# Nanobody variants against a DUF1579 domain-containing protein

The target is a DUF1579 domain-containing protein: MSDFIETLVSGGKSPELPEEYDYFGKLIGSWKLDYVDRNLSCSVEGEWIFSWVLEGMAIQDVIILPARKARTDITHPLTEYGTSLRVYNPHTHAWDVAYGYTGKIFRLEAKKQNDMIVLTNVDDDRRKWVFVTIEDDYFHWQNITVQDDGEWYVNADIYATRA

The starting nanobody, numbered sequentially along its chain: QLQLVESGGGLVQAGGSLRLSCTASGRISFVGWFRQGPGKEREFVASIYWDVGITYYADSVKGRFTISRDNAKNTLYLQMNSLKSEDTAVYYCAKLNGIGYSGSVYDVSDVDVWGKGTRVTVSS

Here is the predicted structure of the unmutated complex.
Amino acid sequence: MSDFIETLVSGGKSPELPEEYDYFGKLIGSWKLDYVDRNLSCSVEGEWIFSWVLEGMAIQDVIILPARKARTDITHPLTEYGTSLRVYNPHTHAWDVAYGYTGKIFRLEAKKQNDMIVLTNVDDDRRKWVFVTIEDDYFHWQNITVQDDGEWYVNADIYATRA
Amino acid sequence: QLQLVESGGGLVQAGGSLRLSCTASGRISFVGWFRQGPGKEREFVASIYWDVGITYYADSVKGRFTISRDNAKNTLYLQMNSLKSEDTAVYYCAKLNGIGYSGSVYDVSDVDVWGKGTRVTVSS
Repeated sequence: MSDFIETLVSGGKSPELPEEYDYFGKLIGSWKLDYVDRNLSCSVEGEWIFSWVLEGMAIQDVIILPARKARTDITHPLTEYGTSLRVYNPHTHAWDVAYGYTGKIFRLEAKKQNDMIVLTNVDDDRRKWVFVTIEDDYFHWQNITVQDDGEWYVNADIYATRA
Repeated sequence: QLQLVESGGGLVQAGGSLRLSCTASGRISFVGWFRQGPGKEREFVASIYWDVGITYYADSVKGRFTISRDNAKNTLYLQMNSLKSEDTAVYYCAKLNGIGYSGSVYDVSDVDVWGKGTRVTVSS
């Protein structure tokens, strides 16, 4: 294991992270995804892997679509291999999230809303990524566009189970 | 292969209206209009999710332009009203990739297929 991995990865959550703001700790581990695109009427299997990093004050993940065993055609329209760094901000009581994938980097702010974890794009607050529910062995996530009338339109769903 | 054929461009006086059309040779799901003005980069104008009708507009055209589609004719439209000299450009019909996990409705790099373009000139 490289020195980089050993210094990045933490064995657990920091005790300094307040329990009420532990939004993502239940996500730690490896997940099998069923990604369902409502606009393209298609689905693909994927992977999402979460770990505590930076002495347990942050979480980093890797999302992989299609799953590694099925990545035979990187021109697939739903292809993605990206990472988010999620850092708790004690001044805002929210999480700062930076997402990166080839040709893309952007930021979101994560807050708890109606028992969901809602990530809002800082440059376009109509764009939201939402953890609708998080359970020990299951979670549901949505890509959301906020319409002009304030209604949330679901662009895509992820249904996840532990790998 | 999917082909996108634009029509309806031309010369129009400022304050006037014009409707662009784009006929697709196959199934389209996320499509839109981009434009390139003189000496400028291609920029987003409007897009639509075909099946559900959700639309997006650049701030510079909001309230003046309307994107729509006719499923029976497999044709995308851009109704351009209250035209300004700044709207002078080559307009491109474009098929976008789906949003995916992190996709954008605005980015030229998310375009899968481009049309050849149709020129719009707005005279003062």

Every structure and binding effect described here comes from computation rather than experiment.

## 1. What happens on changing the nanobody's Tyr49 to Phe, Gly100 to Thr and Tyr101 to Arg?

Predicted affinity decreases. Neither this variant nor the start can be placed reliably on the target, so contacts cannot explain why. The start remains the working design.

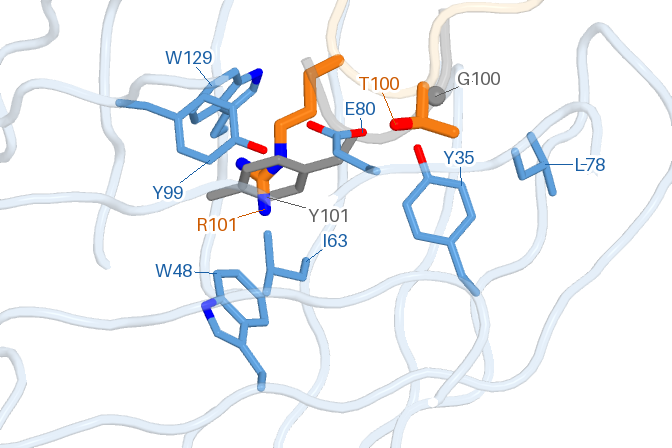
Nanobody mutations Tyr101 to Arg and Gly100 to Thr, with old side chains gray, new ones orange and target residues, including Tyr35, Trp48 and Glu80, blue. In every panel, a dashed line is a polar contact in that particular model; the text goes by what most predictions agree on, which may be fewer bonds.

## 2. How do Ser29 to Asp and Asn97 to Tyr fare?

Predicted affinity increases greatly, and both mutations enter the working design. A well-defined binding mode appears, with Asp29 against target Leu40 and Tyr97 grazing target Leu40 and Pro77. Covering these nonpolar loop residues may help, but neither mutation can be credited alone.

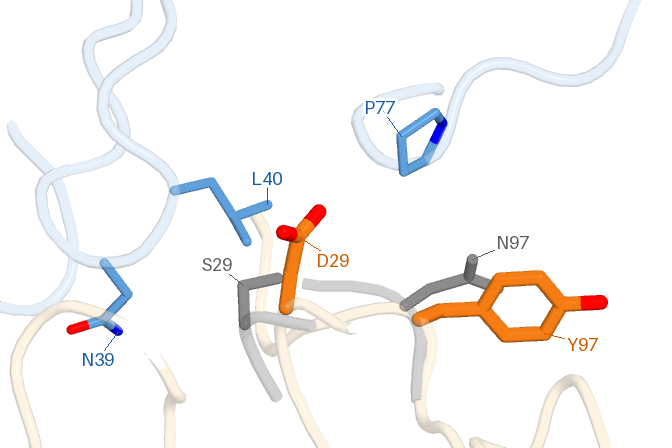
Ser29 to Asp and Asn97 to Tyr, with target Asn39, Leu40 and Pro77.

## 3. What follows from Tyr49 to Gly, Tyr101 to Phe, Ser102 to Asp and Tyr106 to Phe?

A large decrease in predicted affinity follows, and the nanobody's placement becomes uncertain. In the working design, Tyr49 rests on target Asn39 and Leu40, while Ser102 hydrogen-bonds to target Glu80 and Lys104. Glycine would give up that packing, and aspartate may repel Glu80.

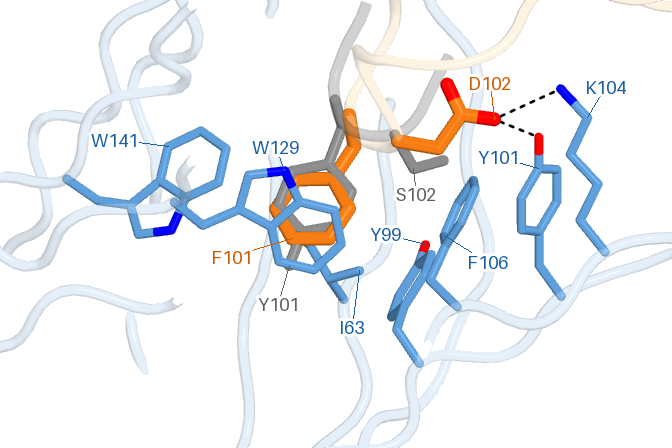
Tyr101 to Phe and Ser102 to Asp, with target Tyr99, Lys104 and Trp129.

## 4. What about Tyr56 to Gln, Gly100 to Met, Tyr101 to Lys and Ser102 to Trp?

Predicted affinity decreases sharply, with no dependable model of the complex. The working design's Tyr101 occupies a largely hydrophobic pocket on the target's strands, lined by Trp48, Ile63, Trp141 and others. Burying lysine there is probably costly, and the larger residues on either side may not fit.

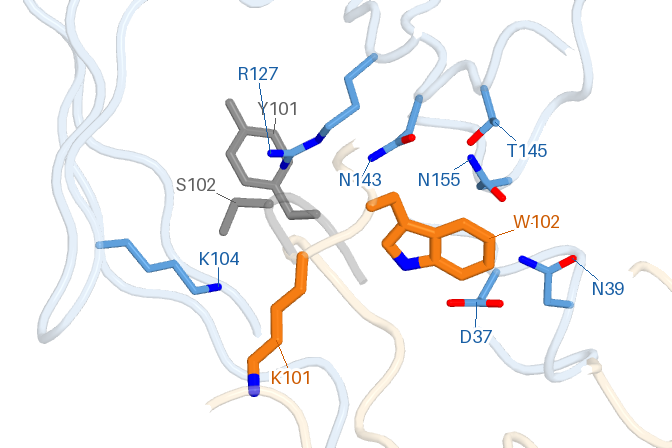
Ser102 to Trp and Tyr101 to Lys, laid onto the earlier pose, with target Asp37, Lys104 and Arg127.

## 5. What do Asp29 to Tyr, Tyr49 to Leu, Tyr101 to Phe and Tyr106 to Leu do?

They decrease predicted affinity. Tyr29 still meets target Leu40, Leu49 trades target Leu40 for Tyr153, and Phe101 stays in the pocket. Leu106 lies against target Arg126, Arg127 and Thr145, whereas tyrosine made only glancing contacts. The cost may come from two lost hydrogen bonds, from Tyr56 to target Asn155 and from the Gly103 backbone to target Arg127.

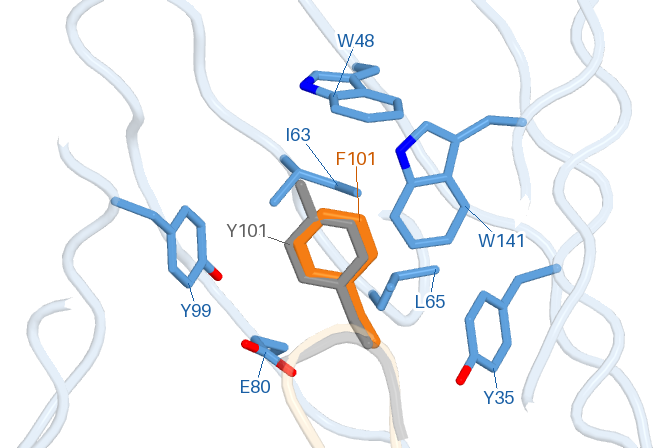
Tyr101 to Phe, with target Trp48, Ile63 and Leu65.

## 6. How does the design respond to Val52 to Met, Ile54 to Val and Ile99 to Arg?

Its predicted affinity decreases, and the nanobody shifts on the target. Position 52 loses target Asn39, position 54 moves from target Tyr153 to Leu40, and position 99 leaves target Asn143 and Asn155 to skim Pro77 through Glu80. New backbone hydrogen bonds to Glu80 apparently do not make up for the lost contacts.

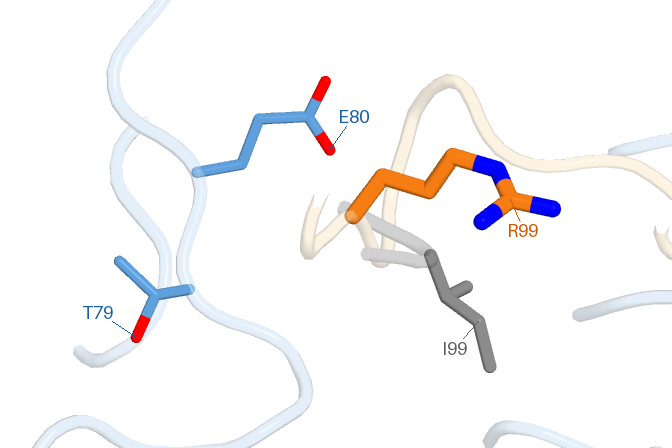
Ile99 to Arg, the old binder laid onto the new pose, with target Thr79 and Glu80.

## 7. What comes of Tyr49 to Leu, Tyr56 to Phe, Tyr101 to Ser and Ser102 to Gly?

Predicted affinity decreases steeply, and no clear binding mode remains. The variant removes the pocket-filling ring at 101 and the hydroxyls through which Tyr56 and Ser102 bond to target Asn155, Glu80 and Lys104. Any of these losses could contribute.

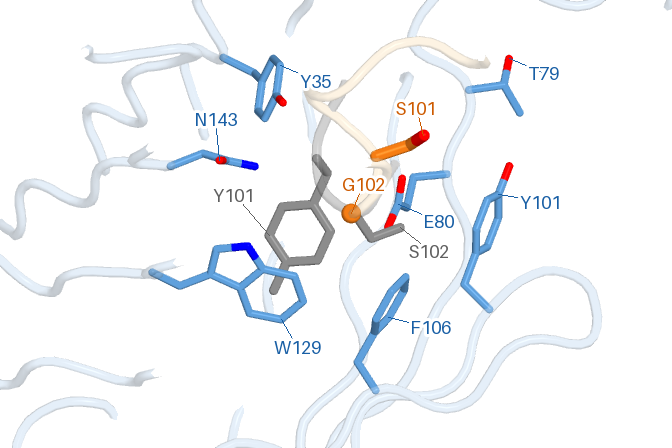
Tyr101 to Ser and Ser102 to Gly, with target Tyr35, Glu80 and Trp129.

## 8. What is the effect of Asp29 to Ile, Tyr49 to Leu, Tyr101 to Phe and Tyr106 to Asp?

Predicted affinity increases, making this the working design. Ile29 touches target Asn39 as well as Leu40, Leu49 reaches target Tyr153, and Phe101 gains target Leu65 while losing Trp129. Asp106 has no stable partner, and Tyr56 switches its hydrogen bond to target Thr145.

Variant 5 shares Leu49 and Phe101, so the difference between them lies at 29, 106 or both. Nonpolar isoleucine plausibly suits target Leu40.

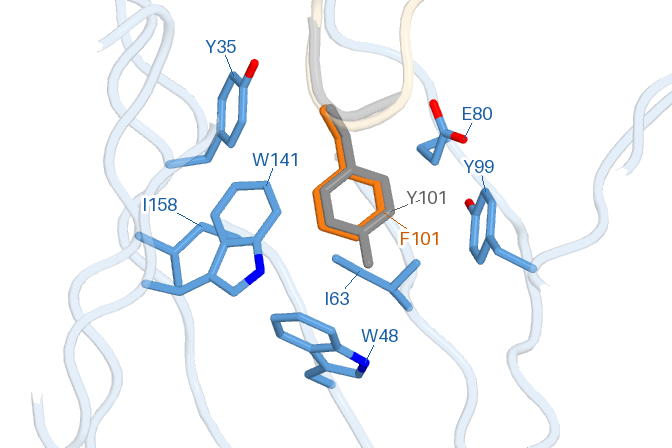
Tyr101 to Phe, with target Trp48, Trp141 and Ile158.

## 9. Where do Leu49 to Tyr, Tyr97 to Ala and Ser109 to Arg lead?

They bring a large decrease in predicted affinity. Tyr49 keeps target Asn39 but loses Tyr153, and Ala97 no longer reaches target Pro77. Ser109 lay at the edge of target Lys104, so arginine, which brushes target Gly103, may also add unfavorable positive charge.

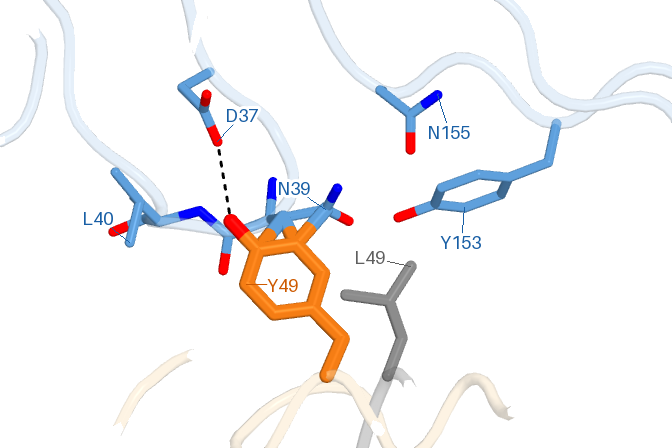
Leu49 to Tyr, with target Asn39, Leu40 and Tyr153.

## 10. How do Leu49 to Asn and Tyr56 to Leu compare with the working design?

Predicted affinity decreases greatly, and the complex cannot be modelled reliably. Polar asparagine may replace leucine poorly against target Tyr153, while leucine at 56 cannot supply tyrosine's hydrogen bond to target Thr145.

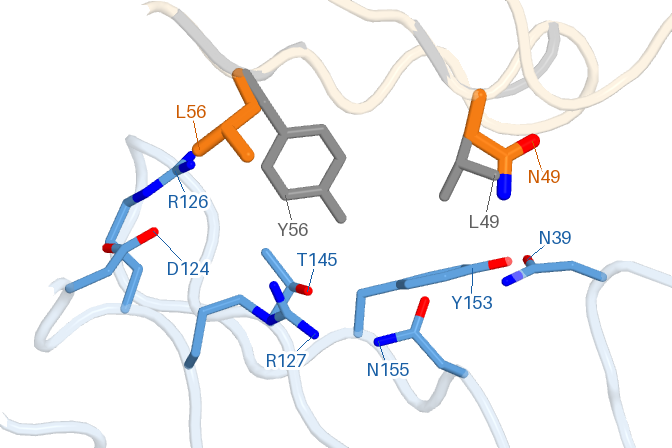
Tyr56 to Leu and Leu49 to Asn, laid onto the earlier pose, with target Arg126, Thr145 and Tyr153.

## 11. What happens with Tyr97 to Lys, Ile99 to Phe, Gly100 to Ser and Val105 to Ser?

There is a large decrease in predicted affinity, which the contacts explain poorly. Lys97 meets target Pro77 more loosely than tyrosine, but Phe99 retains target Asn155, Ser100 adds target Leu78, and position 105 still grazes target Arg127.

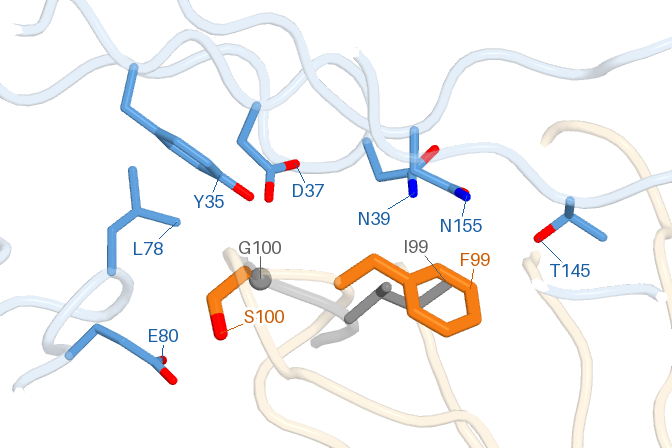
Ile99 to Phe and Gly100 to Ser, with target Tyr35, Leu78 and Asn155.

## 12. What about Tyr97 to Lys, Ile99 to Phe, Gly100 to Ser and Asp110 to Glu?

Predicted affinity decreases. Lys97 loses target Pro77, while positions 99 and 100 keep their contacts and Glu110 preserves the salt bridge to target Lys104. The decrease is milder than in variant 11, suggesting that keeping Val105, adding Glu110 or both soften it.

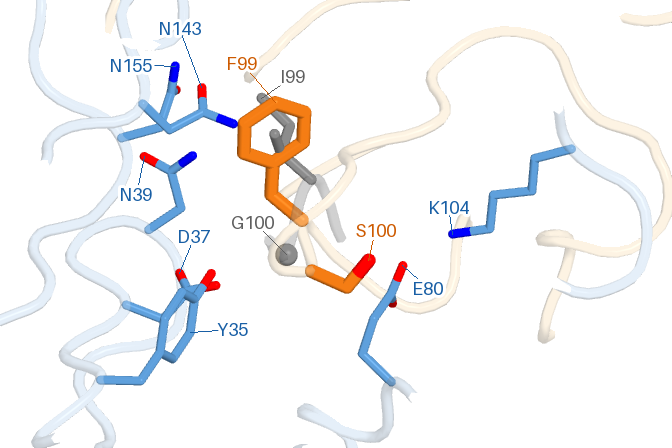
Ile99 to Phe and Gly100 to Ser, with target Tyr35, Asn143 and Asn155.

## 13. What results from Ile29 to Tyr, Gly100 to Val, Phe101 to Tyr and Ser102 to Asn?

Predicted affinity decreases sharply, leaving the binding mode unresolved. Tyrosine fits the pocket in variant 2, so its neighbors are likelier causes. Branched valine may disturb the backbone hydrogen bond from Gly100 to target Tyr35, and asparagine may crowd target Glu80 and Tyr99.

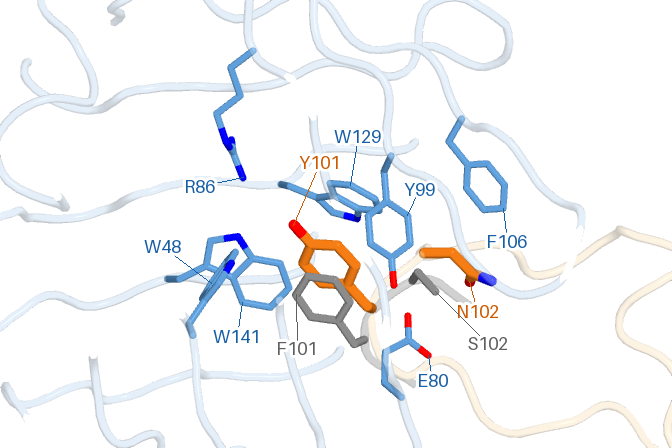
Phe101 to Tyr and Ser102 to Asn, with target Trp48, Glu80 and Tyr99.

## 14. How do Ser102 to Tyr and Val105 to Ser fare?

Together they greatly decrease predicted affinity. Tyr102 still lies against target Tyr99 and Phe106, but now touches Glu80 without a hydrogen bond, possibly leaving that charge poorly satisfied. Position 105 also loses its faint contact with target Arg127.

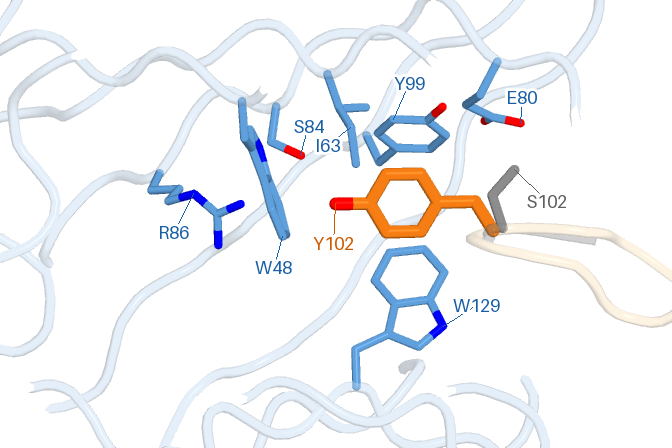
Ser102 to Tyr, with target Glu80, Tyr99 and Trp129.

## 15. What do Tyr56 to Asn, Tyr97 to Lys and Asp106 to Tyr do?

Predicted affinity increases greatly, and all three join the working design. Asn56 hydrogen-bonds to target Arg126 instead of Thr145, which nanobody Ile54 now contacts. Lys97 only skims target Leu40, Pro77 and Leu78, as Tyr106 does target Arg127. Ser102 and the Gly103 backbone gain hydrogen bonds to target Lys104. The smaller residue at 56 may let the nanobody settle more snugly, though no variant isolates it.

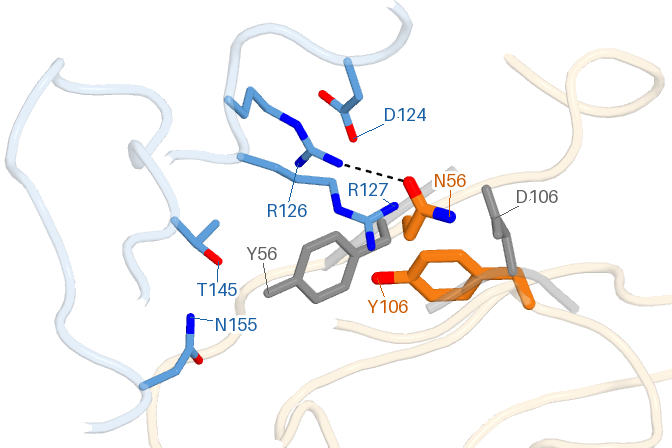
Tyr56 to Asn and Asp106 to Tyr, with target Arg126, Arg127 and Thr145.

## 16. What follows from Ile54 to Ala and Lys97 to Val?

Predicted affinity decreases steeply, and the placement becomes unreliable. Alanine is probably too short to span target Thr145, Gln147 and Tyr153 as Ile54 does. Lys97 makes only light contacts, but its replacement may matter too.

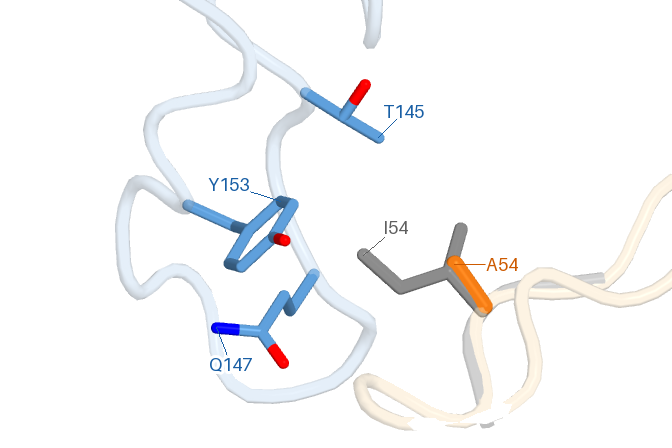
Ile54 to Ala, laid onto the earlier pose, with target Thr145, Gln147 and Tyr153.

## What this target wants from a binder

Variant 15 is the best overall, with a large increase in predicted affinity over the start. Its net mutations are Ser29 to Ile, Tyr49 to Leu, Tyr56 to Asn, Asn97 to Lys and Tyr101 to Phe.

Its sequence: QLQLVESGGGLVQAGGSLRLSCTASGRIIFVGWFRQGPGKEREFVASILWDVGITNYADSVKGRFTISRDNAKNTLYLQMNSLKSEDTAVYYCAKLKGIGFSGSVYDVSDVDVWGKGTRVTVSS

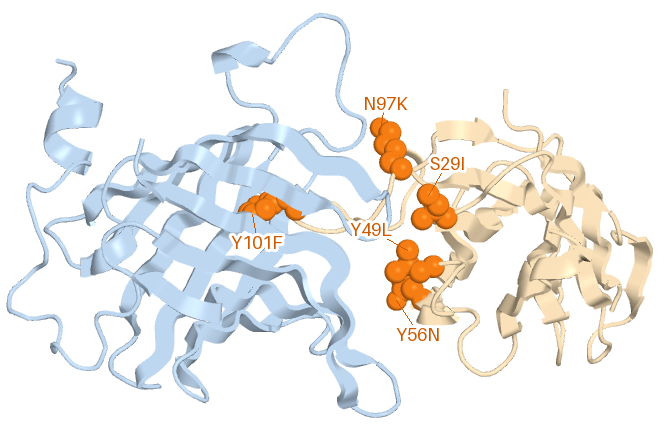
The final complex, target pale blue and nanobody pale orange, with side chains that differ from the start as orange spheres.

The predictions favor an aromatic ring at nanobody position 101, seated in the hydrophobic pocket between two small neighbors. Gly100 offers a backbone hydrogen bond to target Asn143, and Ser102 bonds to target Glu80 and Lys104. The backbones of Gly103 and Ser104 extend this network, while Ile99 and Val105 add packing.

Around that core, the models prefer aliphatic side chains at 29, 49, 52 and 54, covering target Asn39, Leu40 and Tyr153, and a hydrogen-bonding residue at 56 facing target Arg126.

They argue against charged or small residues at 101, larger ones at 100 or 102, and shortening Ile54, although each was tested only alongside other mutations.